Designing a minibinder against a nucleotidyltransferase

The target is a nucleotidyltransferase, a member of a broad group of enzymes that transfer nucleotides onto other molecules. The site is a largely helical surface that mixes hydrophobic and charged side chains, and the binder is a 67-residue miniprotein.

Target sequence: MAGMHLLLSGIVGSVAYGLAGPGSDVDRIGVFAAPTVAFHGLRRPKESVVTTDPDVTLHEAGKYCGLALSGNPTATELMWLPDECYETRTGFGDRLIAIRSAFLSAPRVRAAYLGYATQQFRKLTTRDSDGSRSRRGARRAEPESSHTGGRRRSAKHARHLARLLHQGRVLYATGVLEIRLADPEWFRGFGERVAGGALDEAEALVVAAERDFDRIRSPLPERPDEETVERWLLDVRAAHLGRPQP

Starting binder: SFFFFFGDDDDDDDNLRWFVQQYAEIIEILESSGSKFGPLIKVLRRQKNDIKRLAADDDDDDDLLLS

In the starting model, two binder helices lie against the target's P107 to R122 and E203 to D214 stretches. Ahead of them comes an N-terminal tail rich in phenylalanine and aspartate. Each candidate mutates the best binder so far, called the template, and is compared with it. All structures here are computed, so every effect on binding is a prediction, not a measurement.

We begin with F3Y, which adds a hydroxyl to a tail phenylalanine resting on the target's T57. If the binder takes on this mutation, its engagement will likely be preserved. The pose shifts and Y3 finds no steady partner, suggesting that the T57 contact is worth little. The template stays.

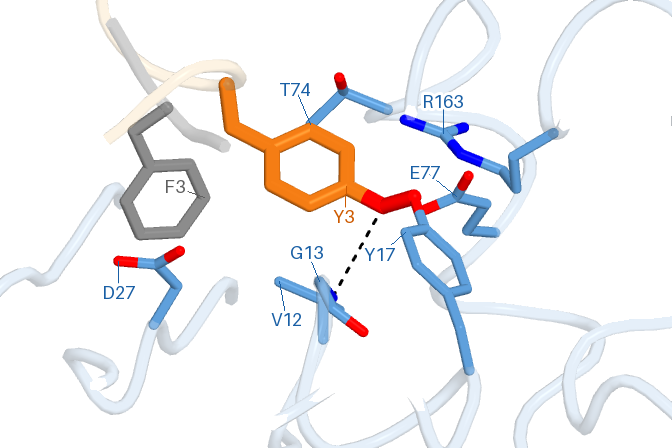
F3Y near the target's Y17, T74 and E77, with the old side chain in gray, the new one in orange and target residues in blue. Each close-up shows one of several predicted models, with close polar atoms joined by dashes; the description keeps to bonds found in a majority of the models.

F5L swaps a ring that grazes the target's Y116 for a branched aliphatic chain. Set against the template, its predicted binding is indistinguishable. L5 only brushes the target's T74, Y116 and Q119 in a shifted pose, so neither side chain seems to have much grip. The template is unchanged.

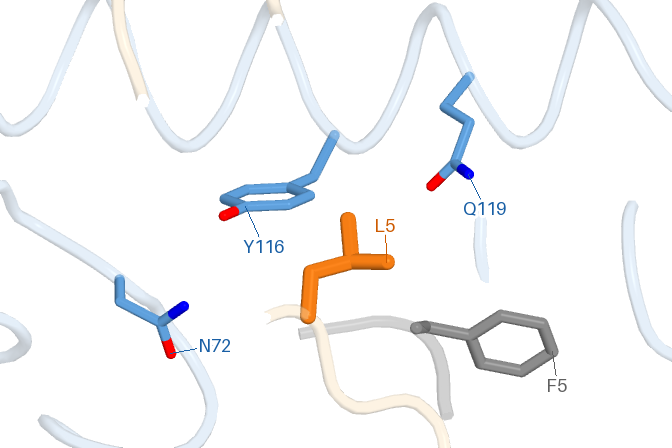
F5L near the target's N72, Y116 and Q119, with the old binder overlaid on the new pose.

F2L makes the same swap at a residue that leans on the target's T74. The model treats it as affinity-neutral, and it is not kept. The pose moves and L2 has no lasting contact, so this tail interaction also looks dispensable.

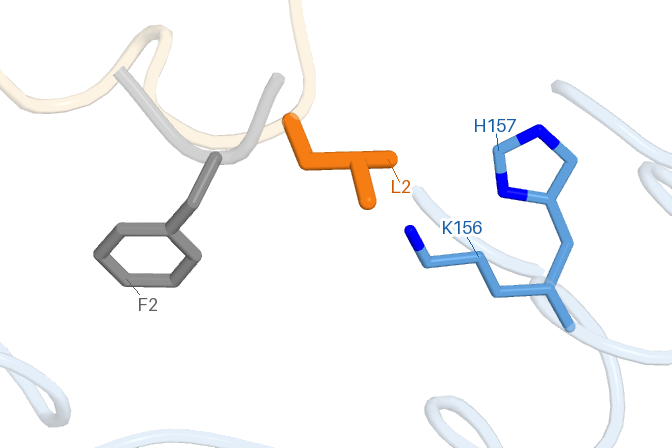
F2L near the target's K156 and H157, with the old binder overlaid on the new pose.

L16M changes a first-helix leucine that lies against the target's R108. Predicted engagement falls sharply, and the mutation is dropped. No reliable bound pose emerges. A compact leucine may sit better on arginine's hydrocarbon stem than a flexible methionine does, but the contacts don't explain so large a loss.

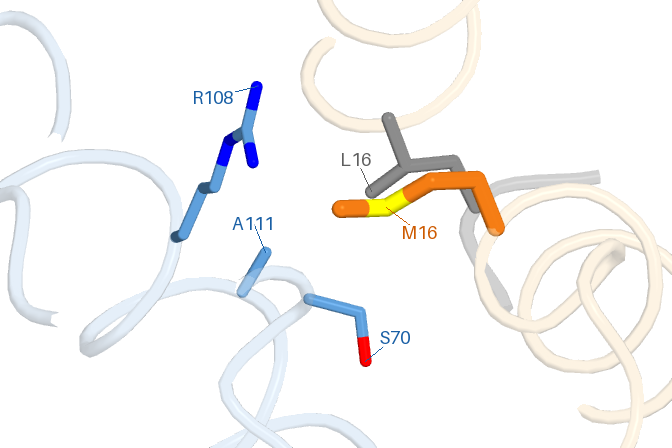
L16M beside the target's S70, R108 and A111.

D9Q removes a negative charge from a tail position with no steady target contact. With this mutation, binding will likely be preserved. The pose shifts, but Q9 is just as unattached, which fits the flat result. The template stays.

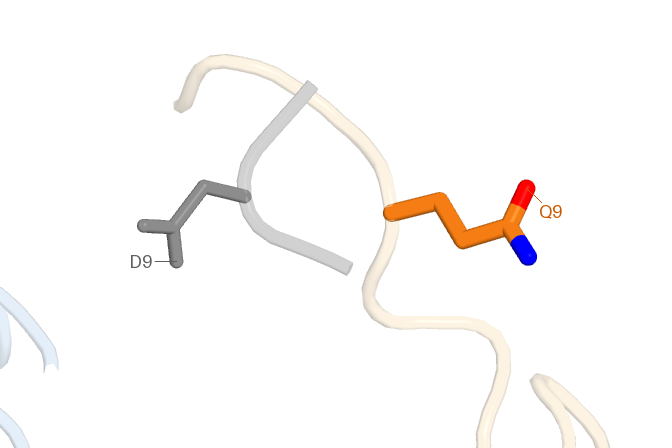
D9Q, with the old binder overlaid on the new pose and no target residue close enough to draw.

L30Y and L44W together enlarge a leucine in each helix. L30 lightly touches the target's T125, and L44 grazes its T118 and V206. Against the template, predicted binding is far inferior, and both are discarded. The model cannot place the binder with confidence. A light contact need not mean spare room, and either ring could crowd the interface or the binder's own core.

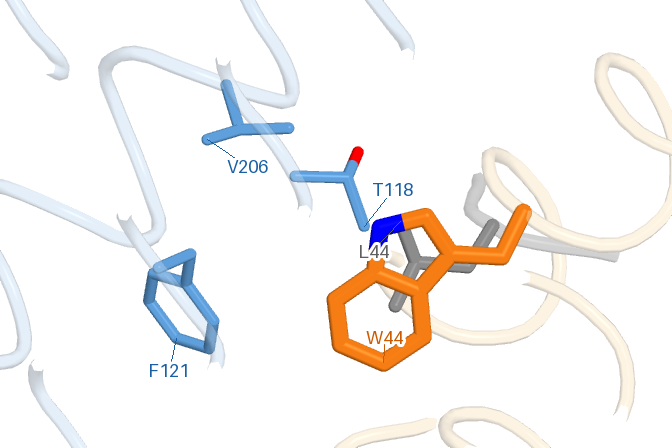
L44W beside the target's T118, F121 and V206.

F3Y returns with F5Q, making the tail more polar where it meets the target's T57 and skims its Y116. The pair is predicted to be affinity-neutral and is not adopted. In the shifted pose, Y3 brushes the target's Y116 and Q5 holds on to nothing. Position 5 apparently need not be hydrophobic.

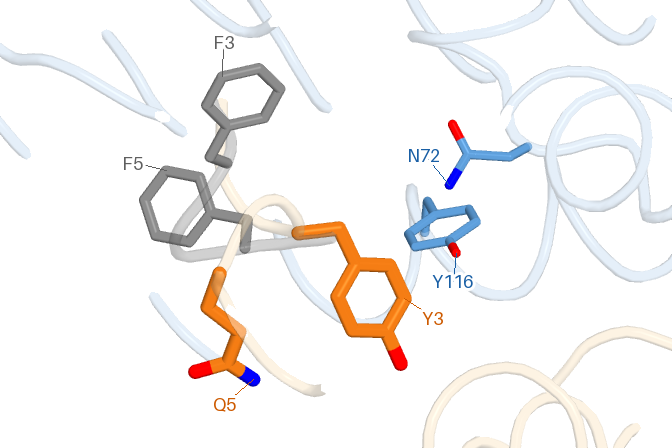
F3Y and F5Q near the target's N72 and Y116, with the old binder overlaid on the new pose.

F6M replaces another tail ring, this one without a steady partner. Modelled engagement persists about unchanged, and so does the template. The pose moves and M6 also stays free, so there was probably little to lose.

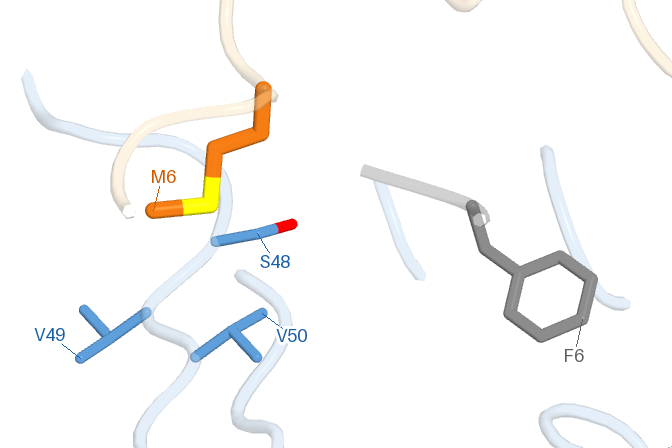
F6M near the target's S48, V49 and V50, with the old binder overlaid on the new pose.

F3K and V43W combine a charge at the tail's contact with target T57 and a large ring in the second helix, where V43 nestles against the target's V207 and E210. If the binder takes on both, engagement will likely be severely impaired, so neither is kept. No dependable pose is found. Tryptophan in a valine's space is the natural suspect, since position 3 tolerates tyrosine, but the lysine is not tested alone.

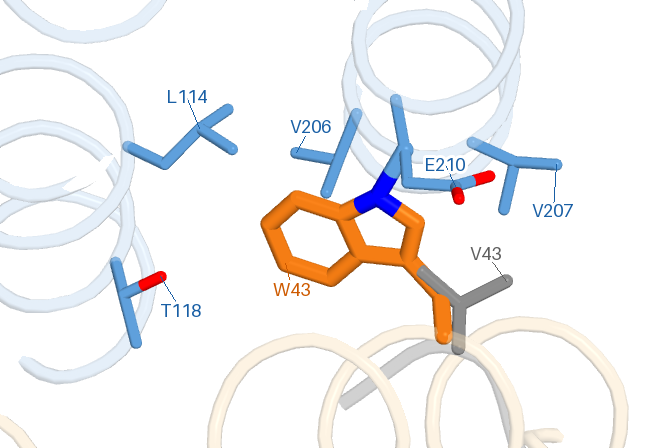
V43W among the target's L114, T118, V206, V207 and E210.

G7D and D9H alter two tail residues, neither in steady contact with the target. Set against the template, the variant's predicted binding is superior, and it becomes the new template. The pose shifts, yet D7 and H9 have no lasting partners either, so their contacts don't explain the gain. Losing a flexible glycine or moving a charge might change how the tail settles, and neither mutation can be credited alone.

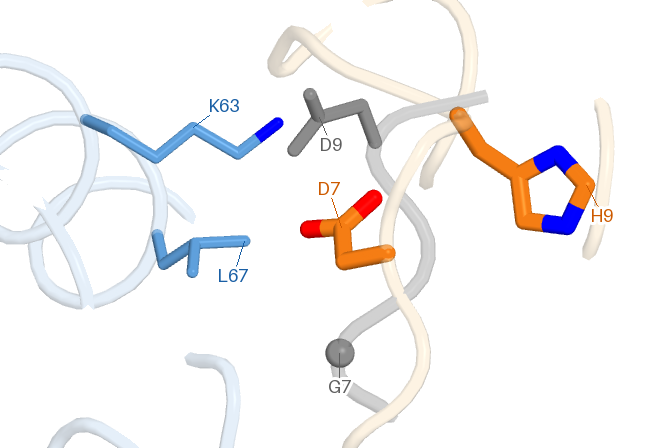
G7D and D9H near the target's K63 and L67, with the old binder overlaid on the new pose.

E25Q neutralizes a first-helix glutamate that forms a salt bridge with the target's R122. This is predicted to reduce affinity and is rejected. Q25 still hydrogen bonds to that arginine, and the shifted pose adds hydrogen bonds from binder N15 to target S70 and from binder Q47 to target E210. These apparently cannot make up for the lost charge pairing.

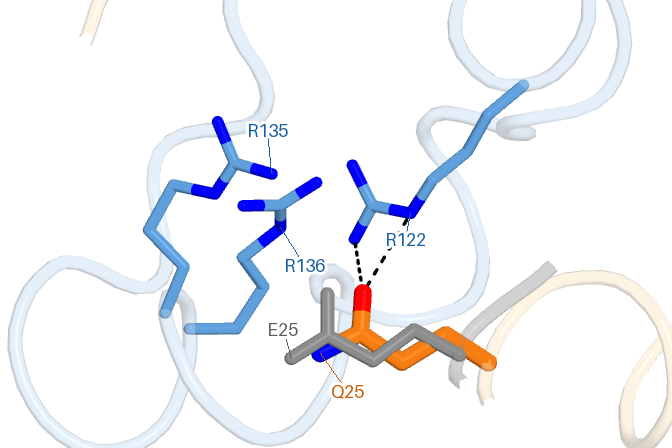
E25Q beside the target's R122, R135 and R136.

F37Q puts a polar side chain in the loop between the helices, where F37 now rests on the target's L199. Predicted engagement wanes, and the template stays. Q37 hydrogen bonds to the target's E203, and binder Y23 gains hydrogen bonds as the pose moves. However, binder L16, I26 and L30 lose packing against target R108, T118 and F121, respectively. Hydrophobic cover seems to be worth more here than added polar bonds.

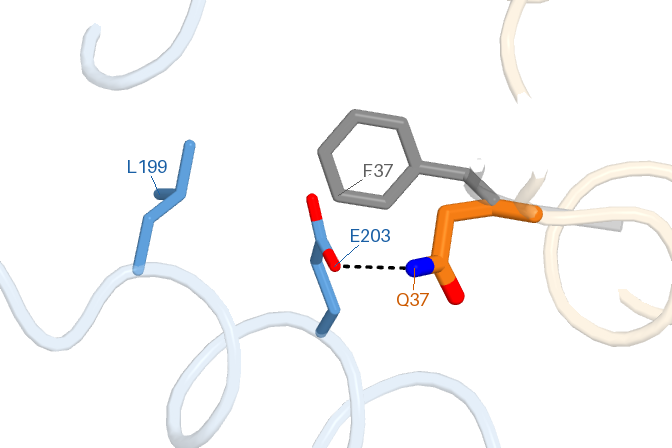
F37Q beside the target's L199 and E203.

L30T shrinks a leucine that, in this template, sits against the target's F121 and T125. With this mutation, engagement will likely be greatly impaired, and it is set aside. The model yields no trustworthy pose. Threonine is shorter, more polar and less comfortable in a helix, so it may weaken both the packing and the helix that presents it.

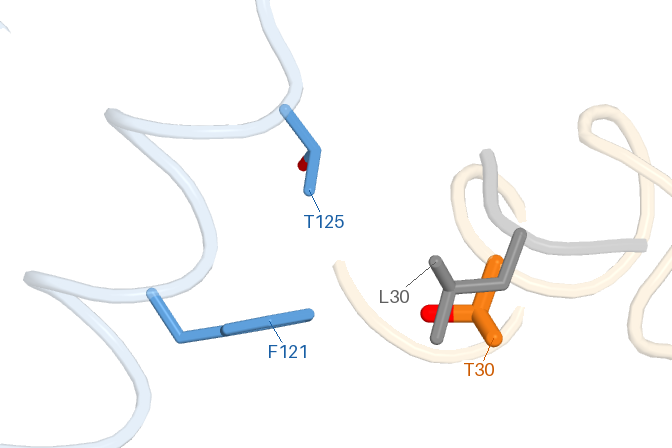
L30T beside the target's F121 and T125.

I26F introduces a ring where the first helix meets the target's T118, F121 and R122. Against the template, predicted binding is far superior, and this variant takes over as the template. F26 lies on the target's F121 and R122, where a flat ring plausibly suits both an aromatic neighbor and an arginine's long side chain.

The pose adjusts too. Binder Q22 gains a hydrogen bond to target R122, while binder F37 and P39 settle onto target F121 and E203. Some packing is lost, including binder L30 on target F121 and binder L40 on target V207, so the benefit may come from the rearrangement as a whole.

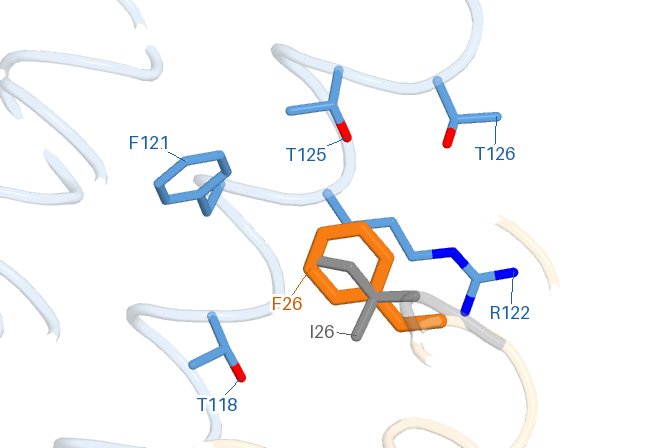
I26F among the target's T118, F121, R122, T125 and T126.

L40V and L54M change two second-helix leucines. L40 fits against the target's F121, E203 and V206, with a backbone hydrogen bond to E203, while L54 rests on the target's P107. The pair is predicted to cut affinity steeply and is not carried forward. No convincing pose remains. Valine may be too short to fill the space, or methionine may sit poorly on the proline, and this candidate cannot tell them apart.

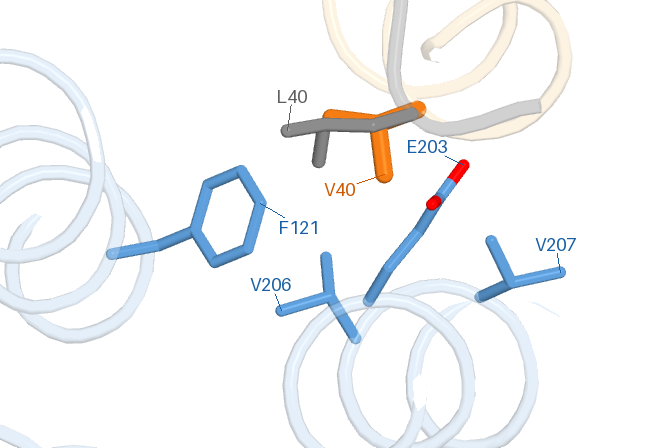
L40V beside the target's F121, E203, V206 and V207.

L40F, on its own, enlarges that leucine against the target's F121, E203 and V206. Modelled engagement weakens, and leucine stays. F40 keeps those neighbors and reaches the target's V207, but the backbone hydrogen bond disappears. Despite some new contacts elsewhere, binder F37 comes off target F121 and L199, and binder P39 comes off target E203. The ring probably displaces the neighboring loop, which suggests that this spot is about leucine-sized.

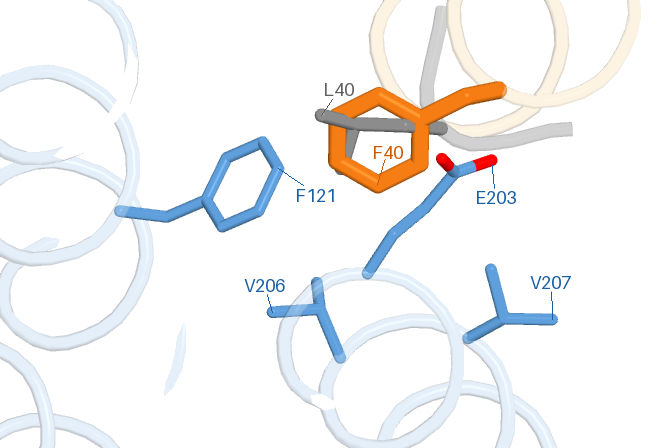
L40F beside the target's F121, E203, V206 and V207.

S1D and F6P add a charge and a rigid proline at tail positions without steady target contacts. If the binder takes on both, engagement will likely be preserved. The pose shifts, but D1 and P6 remain unattached, which fits the lack of effect. The template stays.

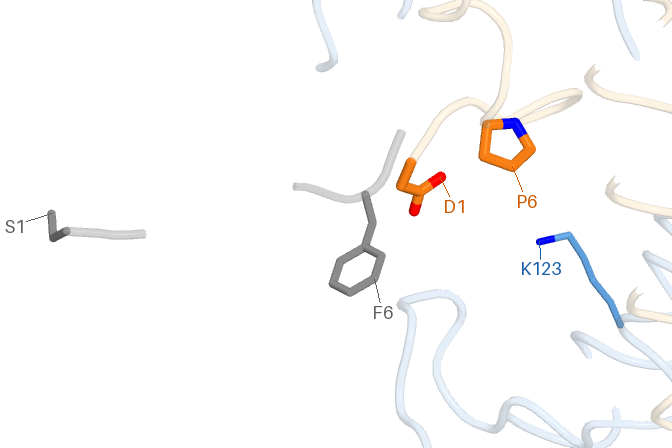
S1D and F6P near the target's K123, with the old binder overlaid on the new pose.

The best design overall carries G7D, D9H and I26F. It is predicted to bind far better than the starting binder, and its modelled interface is confident.

Final binder: SFFFFFDDHDDDDDNLRWFVQQYAEFIEILESSGSKFGPLIKVLRRQKNDIKRLAADDDDDDDLLLS

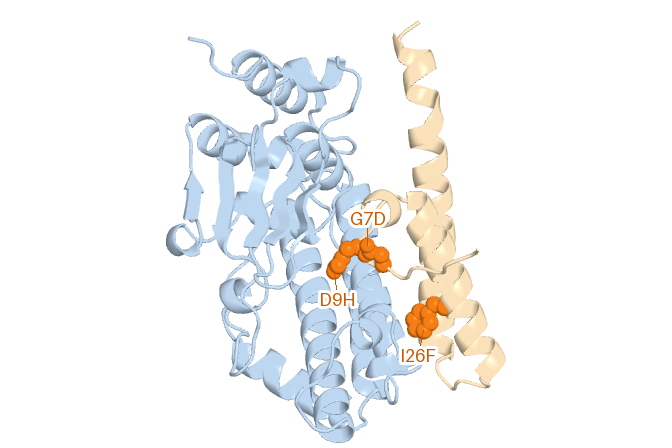
The final complex, with the target in pale blue, the binder in pale orange and the side chains that differ from the start as orange spheres.

The predictions favor a binder that covers the target's F121 and its neighbors with well-fitted hydrophobic side chains. That means phenylalanine at binder position 26 against target F121 and R122, phenylalanine at 37 reaching target L199, and leucine at 40 against target V206. They also favor a negative charge at 25 facing target R122, and keeping leucine at 16 and 30.

The rest of the modelled interface is not tested one residue at a time. Binder W18, F19 and Y23 cover the target helix from A112 to Q119, and binder V43, L44, Q47, I51 and L54 pack along the site. Binder R46 and D58 form salt bridges with target E210 and R108.

The models argue against polar replacements at binder positions 30 and 37, a neutral amide at 25, methionine at 16 and a ring at 40. Large rings at 30, 43 and 44 are suspect too, though they appear only in paired mutations. The tail makes no steady contact in the final model and is mostly indifferent to change, apart from the unexplained predicted gain from D7 and H9 together.